The starting design was a 69-residue helical minibinder against an SCP2 domain-containing protein from a Chloroflexota bacterium.

Target sequence: MSDSEAASAAQTGRQTTQQLVRNELRRRLAEEALTAAAEQVEALLREAALELRPFPPFPGAFFTMGVEVEPDGVRDKNIGCVIVTEEGTLRELQLSFDDEGPAAFLGANDPVSMRDETLAELGDVSAQDRLTLAMNGLDAVSDLLENQPQ

Starting binder sequence: DEEFEEYLKKLIKAYKKMKKKTIKKLKKQGKSEEEIKKHVHRDAKILFYQYLLPYMSYEEIDELRDKLN

Computed backbone of the complex, before any changes:
């Protein structure tokens, strides 16, 4: 390798490193923007949910109040059944079982006696999916508010 | 694969068992057919989203719920 070729390779390496840094900064700024947007939409969702009176039961539930949030547009295809609560928060509705968890359910002789409805916090949801769920929730609550009798 | 198919069969069997007992309990409580139908559909949605994602898509799970109810 000639000295000229070595110098060109070194310049290319520095340019590539500079590009990686710029890309990381853009990604970070984009995630911060999405988080801020999600927080703003969540605040609007809370306001809308507080106007919804009476707050509806989740379809078919005996104990849980909630507005179903559709998963349309989420990238993480592992997000469970999401609802908007009476307080206007997003939660995952789960069936929980005694201390033994879902393994006990799958082998249980009487699974009905072992179950309960629980609300879990949304886990490691990306900023983008957080925003999508908040928007879908706001749409669902807004639709109900438009159809309320006055 | 074969492991998922066995898991799915076990989950469906457990759900059907739970559904039969739920229906019996709700009928004894005097619940209407419509109330019972909504409850078992809800149970299927919560349960299958909880245990079958991401191995089945949302659409596949919803189709399964409808076939079972």
């Amino acid at each position: 390798m000639s000295d000229s070729e070595a110098a060109s390779a070194a310049q290319t390496g520095r340019q590539t490193t500079q590009q990686l840094v710029r890309n990381e900064l853009r990604r970070r700024l984009a995630e911060e923007a999405l988080t801020a947007a999600a927080e703003q939409v969540e605040a609007l969702l809370r306001e809308a949910a507080l106007e919804l009176r009476p707050f509806p039961p989740f379809p078919g539930a005996f104990f849980t109040m909630g507005v179903e949030v559709e998963p349309d547009g989420v990238r993480d295809k592992n997000i469970g059944c999401v609802i908007v609560t009476e307080e206007g928060t997003l939660r995952e509705l789960q069936l929980s079982f005694d201390d033994e968890g879902p393994a006990a359910f799958l082998g249980a002789n009487d699974p009905v006696s072992m179950r309960d409805e629980t609300l879990a916090e949304l886990g490691d949801v990306s900023a983008q999916d957080r925003l999508t769920l908040a928007m879908n929730g706001l749409d669902a609550v807004s639709d109900l508010l438009e159809n309320q009798p006055q | 694969d074969e492991e998922f198919e066995e898991y799915l069969k076990k989950l469906i069997k457990a759900y059907k068992k739970m559904k039969k007992k739920t229906i019996k309990k709700l009928k004894k409580q005097g619940k209407s057919e419509e109330e019972i139908k909504k409850h078992v559909h809800r149970d299927a949605k919560i349960l299958f989203y909880q245990y079958l994602l991401p191995y089945m898509s949302y659409e596949e799970i919803d189709e399964l719920r409808d076939k079972l109810n």

The binder's second helix lay against the target strand spanning Leu93 to Leu95, flanked by salt bridges to target Glu68 and Arg115. Its first helix covered target Phe105, Leu106 and Val112, while its third helix and the preceding loop met the target loop around Asn78.

All structures and effects were computed rather than measured experimentally. Each variant was made from the best design so far, termed the template, which was initially the starting design.

## Variant 1: I46Q

Per the model, I46Q probably impaired recognition of the target severely. Ile46, in the second helix, had rested on target Leu93, Gln94 and Leu95, and the variant could not be placed reliably. A polar amide was presumably a poor partner for the two leucines.

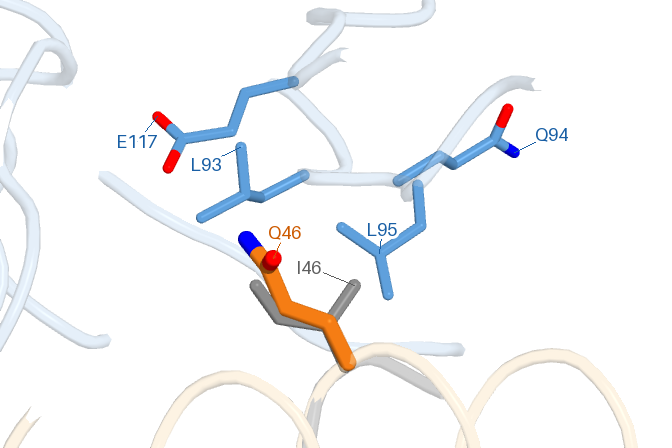
I46Q overlaid on the template pose near target Leu93, Gln94 and Leu95, with the old side chain gray, the new one orange and target residues blue. The close-ups each come from a single predicted structure, whose polar contacts are dashed; the discussion ignores those that don't recur across predictions.

## Variant 2: Y58R

Binding was evaluated for Y58R, which greatly hurt the predicted interaction. In the third helix, Tyr58 had contacted target Pro71 and Lys77 and hydrogen-bonded to the Ile79 backbone. Arginine gave no dependable pose, perhaps because a flexible, positive side chain could not replace a ring lying against proline and lysine.

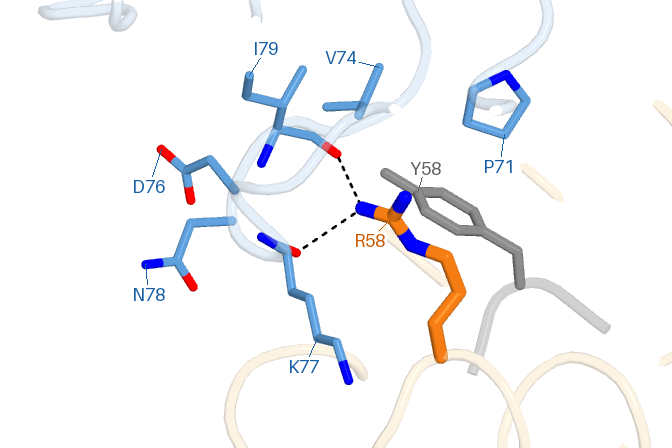
Y58R beside target Pro71, Lys77 and Ile79.

## Variant 3: Y58Q

In the presence of Y58Q, modelled binding appeared sharply diminished, and the binder's placement became uncertain. Glutamine can form hydrogen bonds but lacks the reach and flat surface that tyrosine offered the target loop. Its failure alongside arginine suggested that losing the tyrosine was costly regardless of charge.

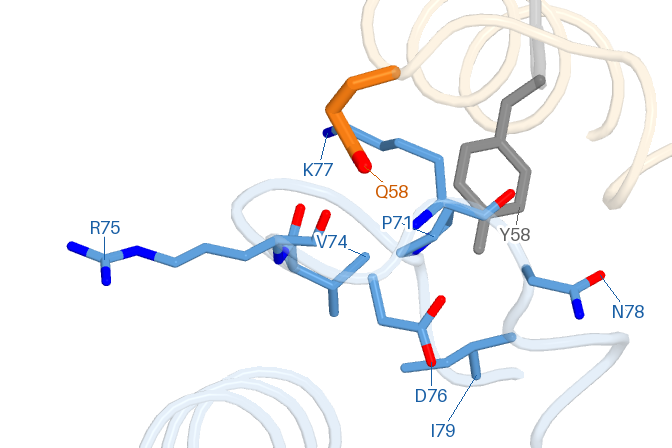
Y58Q overlaid on the template pose near target Pro71, Lys77 and Ile79.

## Variant 4: D43Q

D43Q amounted to a large predicted setback. Asp43, in the second helix, had formed a salt bridge with target Arg115, and no convincing complex emerged with the longer, neutral glutamine. The charge pair probably helped to position this helix.

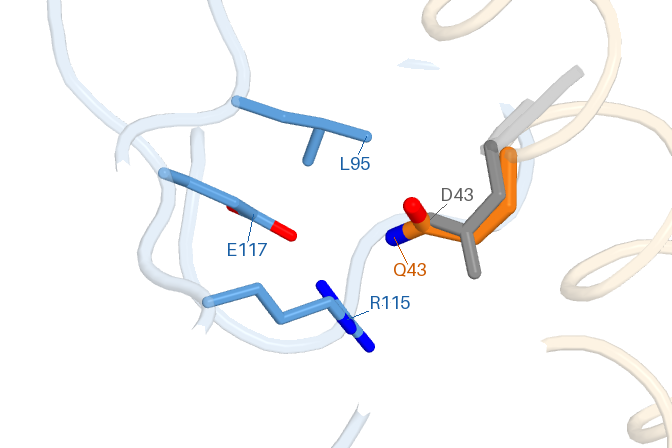
D43Q superimposed on the template pose beside target Leu95, Arg115 and Glu117.

## Variant 5: K38F

The K38F variant was predicted to lose affinity. Lys38, in the second helix, had only grazed target Pro59, and phenylalanine found no consistent partner. Binder Met18 also lost contact with target Val112. The ring apparently added hydrophobic surface where the target could not bury it.

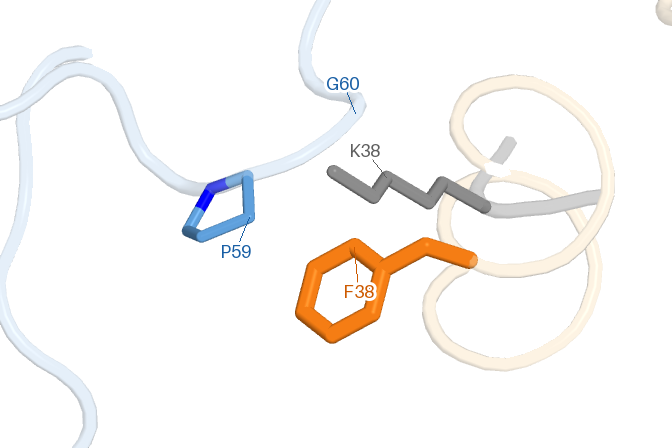
K38F near target Pro59 and Gly60.

## Variant 6: K45E

According to the model, K45E probably weakened recognition greatly. Lys45, in the second helix, had lain against target Glu68 and formed a salt bridge with it. Reversing the charge left the pose unresolved, as might be expected if attraction had become repulsion between carboxylates.

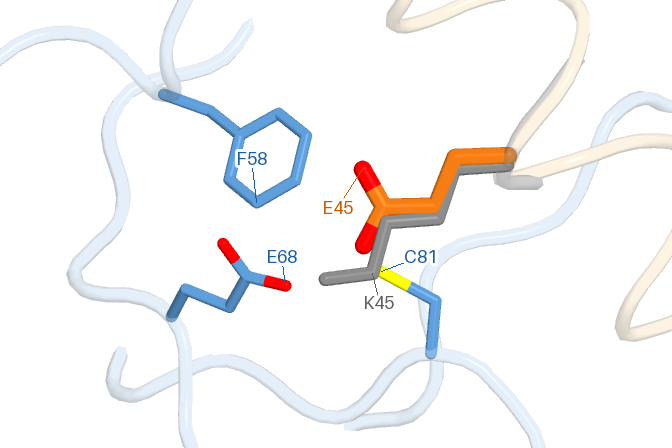
K45E overlaid on the template pose near target Phe58, Glu68 and Cys81.

## Variant 7: I46R

When evaluated, I46R hurt computed binding severely. No reliable arrangement replaced the packing of isoleucine against target Leu93 to Leu95. Both a neutral polar residue and a charged one had now fared badly here, implying that this strand favored a compact hydrophobic partner.

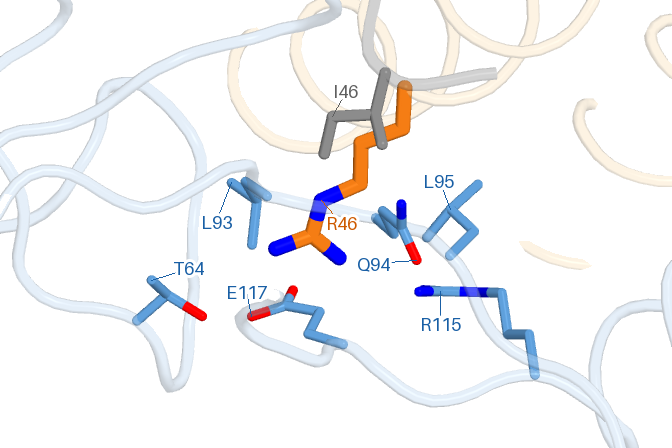
I46R superimposed on the template pose beside target Leu93, Leu95 and Arg115.

## Variant 8: L53K

With L53K present, predicted binding appeared diminished. Leu53, in the loop after the second helix, had touched target Asn78. Lysine kept that contact, hydrogen-bonded to the Asn78 backbone, reached Ile79 and formed a salt bridge with Glu92. Binder Gln50 gained packing against target Leu95, but binder Pro54 and Tyr58 lost their respective contacts with target Asn78 and Lys77. The disturbed loop packing may have outweighed the new polar interactions.

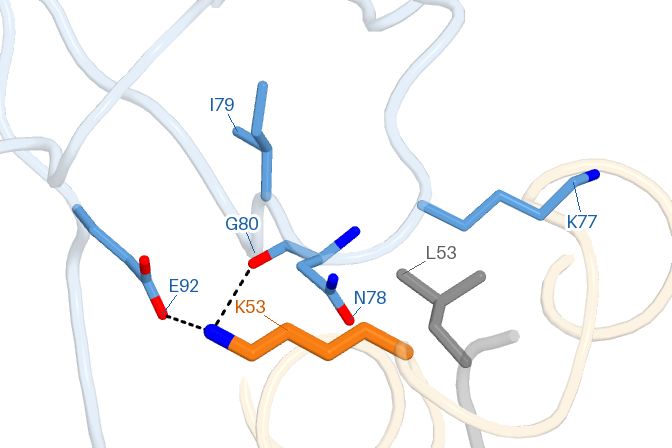
L53K beside target Asn78, Ile79 and Glu92.

## Variant 9: Q50N

The computed result for Q50N was a setback. Like glutamine, asparagine at this second-helix position contacted target Gln94 and hydrogen-bonded to the Leu95 backbone. In the first helix, Ala14 reached target Pro102 and Lys17 engaged target Leu106, while Met18 left target Val112. The shorter side chain may have shifted the binder, although the contacts did not clearly explain the loss.

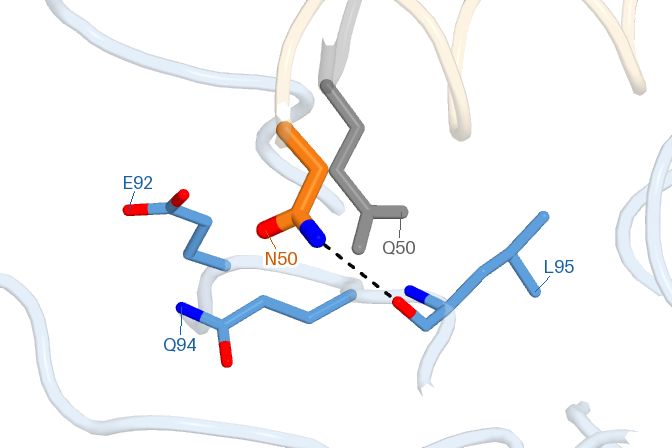
Q50N beside target Glu92, Gln94 and Leu95.

## Variant 10: H39F

The H39F variant was predicted to gain substantial affinity. His39, in the second helix, had contacted only target Phe62, whereas phenylalanine lay along Pro59, Gly60, Ala61 and Phe62. The larger, nonpolar ring probably matched this hydrophobic loop better. Elsewhere, binder Gln50 gained packing against target Leu95, and binder Met18 lost contact with target Val112. This variant became the template.

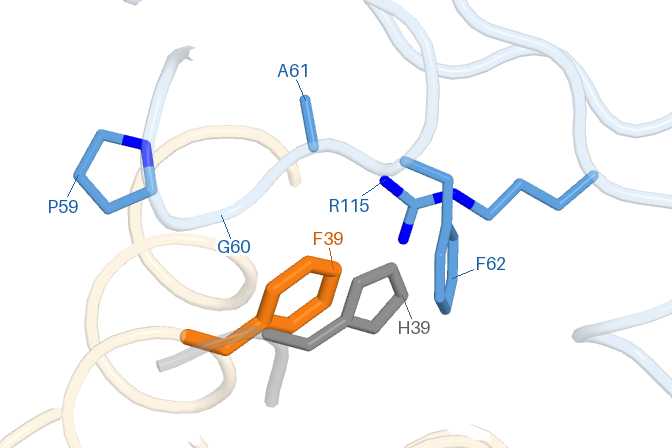
H39F beside the target loop from Pro59 to Phe62.

## Variant 11: K45S

Per the model, K45S probably impaired recognition severely. In the H39F template, Lys45 had paired with target Glu68 and Glu70 and touched Cys81. Short, neutral serine yielded no trustworthy pose. Together with K45E, this suggested that the position needed lysine's reach and positive charge, beyond simply avoiding repulsion.

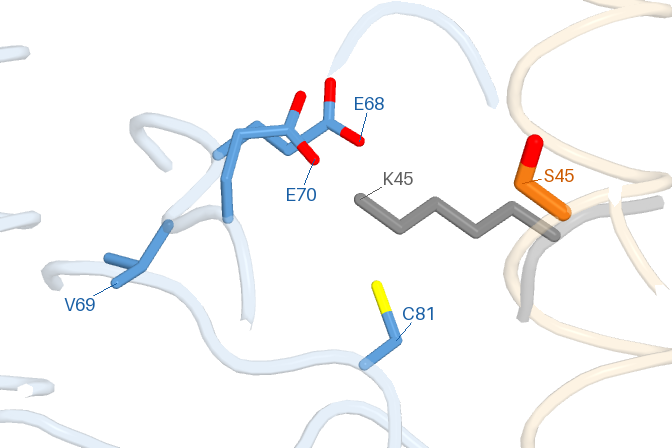
K45S overlaid on the template pose near target Glu68, Glu70 and Cys81.

## Variant 12: F39Y

Binding was evaluated for F39Y, which greatly reduced predicted affinity. Tyrosine retained the contacts with target Pro59, Gly60 and Ala61 but lost Phe62, and binder Met18 separated from target Pro111. Since both histidine and tyrosine fared far worse than phenylalanine, the site seemed to prefer a ring without polar groups.

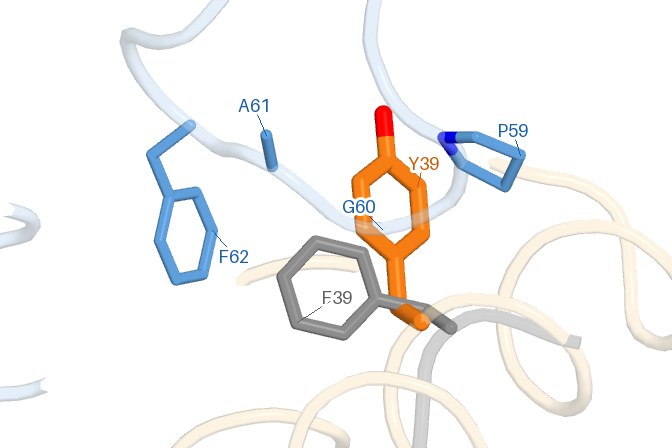
F39Y beside target Pro59, Gly60, Ala61 and Phe62.

## Variant 13: Y49R

In the presence of Y49R, modelled binding appeared essentially unaffected. Tyr49, in the second helix, had rested on target Gly80 and Cys81. Arginine contacted target Pro71 and Gly80, hydrogen-bonded to the Gly80 backbone and formed a salt bridge with Glu70. Binder Tyr58 gained packing against target Ile79, while binder Arg42 lost packing against target Glu68. The changes apparently balanced, and the mutation was not carried forward.

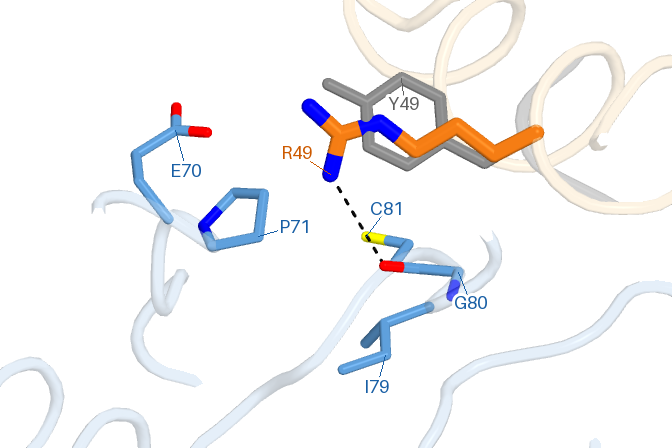
Y49R near target Glu70, Pro71, Gly80 and Cys81.

## Variant 14: L53Y

L53Y represented a major predicted setback. Where leucine had touched only target Asn78, tyrosine contacted Lys77 and Asn78 and hydrogen-bonded to both backbones. However, binder Met18, Leu26 and Pro54 parted from target Pro111, Phe62 and Asn78, respectively. Accommodating the bulky ring may have loosened distant parts of the interface.

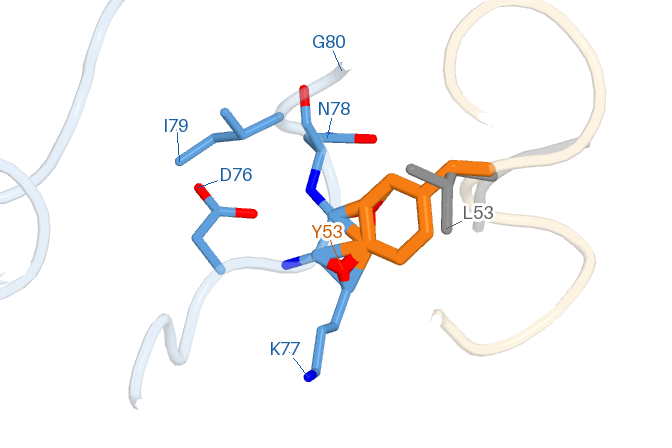
L53Y beside target Lys77, Asn78 and Ile79.

## Variant 15: L53D

The L53D variant was predicted to lose much of the template's affinity. With aspartate replacing the leucine against target Asn78, the binder could not be positioned with confidence. Lysine, tyrosine and aspartate all underperformed, suggesting a preference for a nonpolar side chain of moderate size.

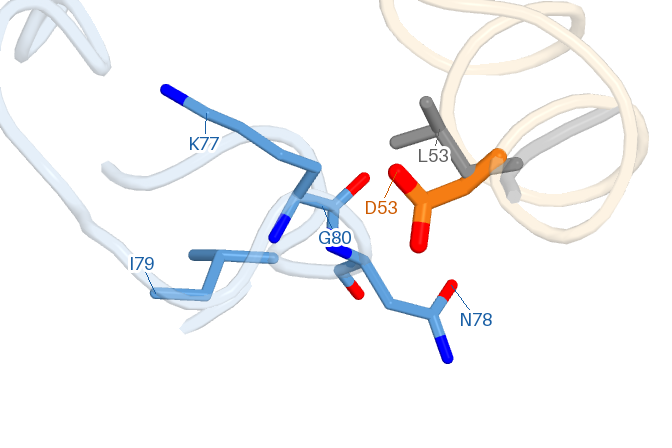
L53D superimposed on the template pose near target Lys77, Asn78 and Ile79.

## Variant 16: K21Q

According to the model, K21Q probably enhanced recognition. In the template, first-helix Lys21 had contacted target Asp110 and Val112, without the salt bridge to Asp110 seen in the starting design. Glutamine kept both contacts, added Pro111 and hydrogen-bonded to the backbones of Asn109 and Val112. Its amide, both a donor and an acceptor, plausibly suited this exposed backbone. The variant became the template, retaining H39F.

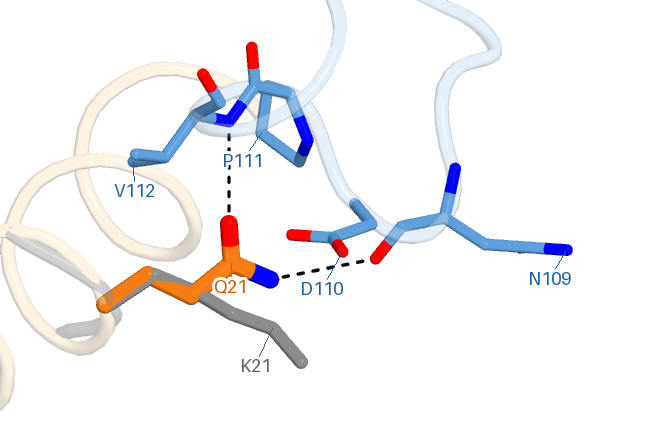
K21Q beside target Asn109, Asp110, Pro111 and Val112.

## Variant 17: T22W

On evaluation, T22W hurt predicted binding. Thr22, in the first helix, had touched target Phe62, and tryptophan additionally reached Val112 and Arg115. Neighboring binder Gln21 lost its contact with target Asp110, so the large indole may have crowded an already well-fitted region. The template was kept.

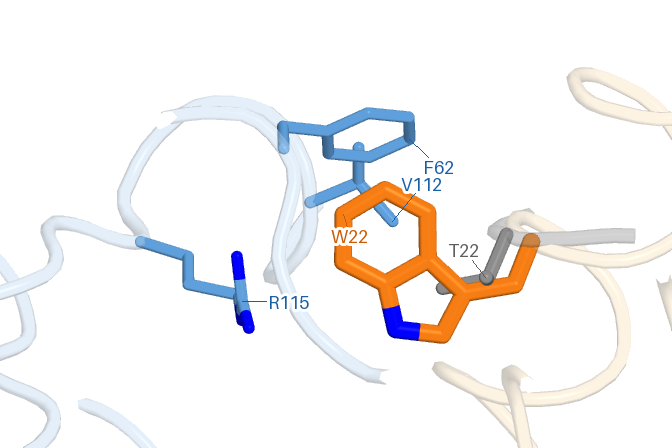
T22W near target Phe62, Val112 and Arg115.

## Final design and target preferences

The best design was H39F+K21Q, which had a confidently modelled interface and was predicted to bind far better than the starting design.

Final binder sequence: DEEFEEYLKKLIKAYKKMKKQTIKKLKKQGKSEEEIKKFVHRDAKILFYQYLLPYMSYEEIDELRDKLN

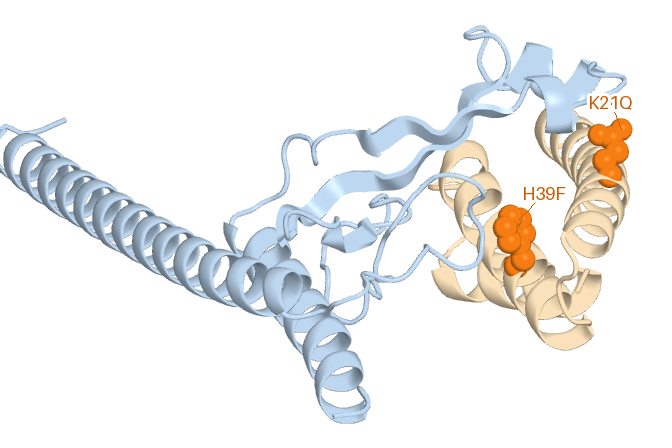
The final complex, with the target pale blue, the binder pale orange and the side chains changed by H39F+K21Q as orange spheres.

The predictions favored a second helix with nonpolar anchors: Phe39 on the target loop from Pro59 to Phe62, and Ile46 on the strand from Leu93 to Leu95. They also favored complementary charges, with binder Asp43 facing target Arg115 and binder Lys45 facing target Glu68 and Glu70. Glutamine suited binder positions 21 and 50, where it hydrogen-bonded to the target backbone. Binder Leu53 and Tyr58 were the preferred partners for the target loop around Asn78, while position 49 accepted either tyrosine or arginine.

The predictions disfavored polar groups at binder positions 39 and 46, loss of the charges at 43 and 45, a shorter amide at 50, charge or bulk at 53, replacement of Tyr58, and large aromatic residues at 22 and 38. Extra contacts at one position were no assurance of better predicted binding when packing was lost elsewhere.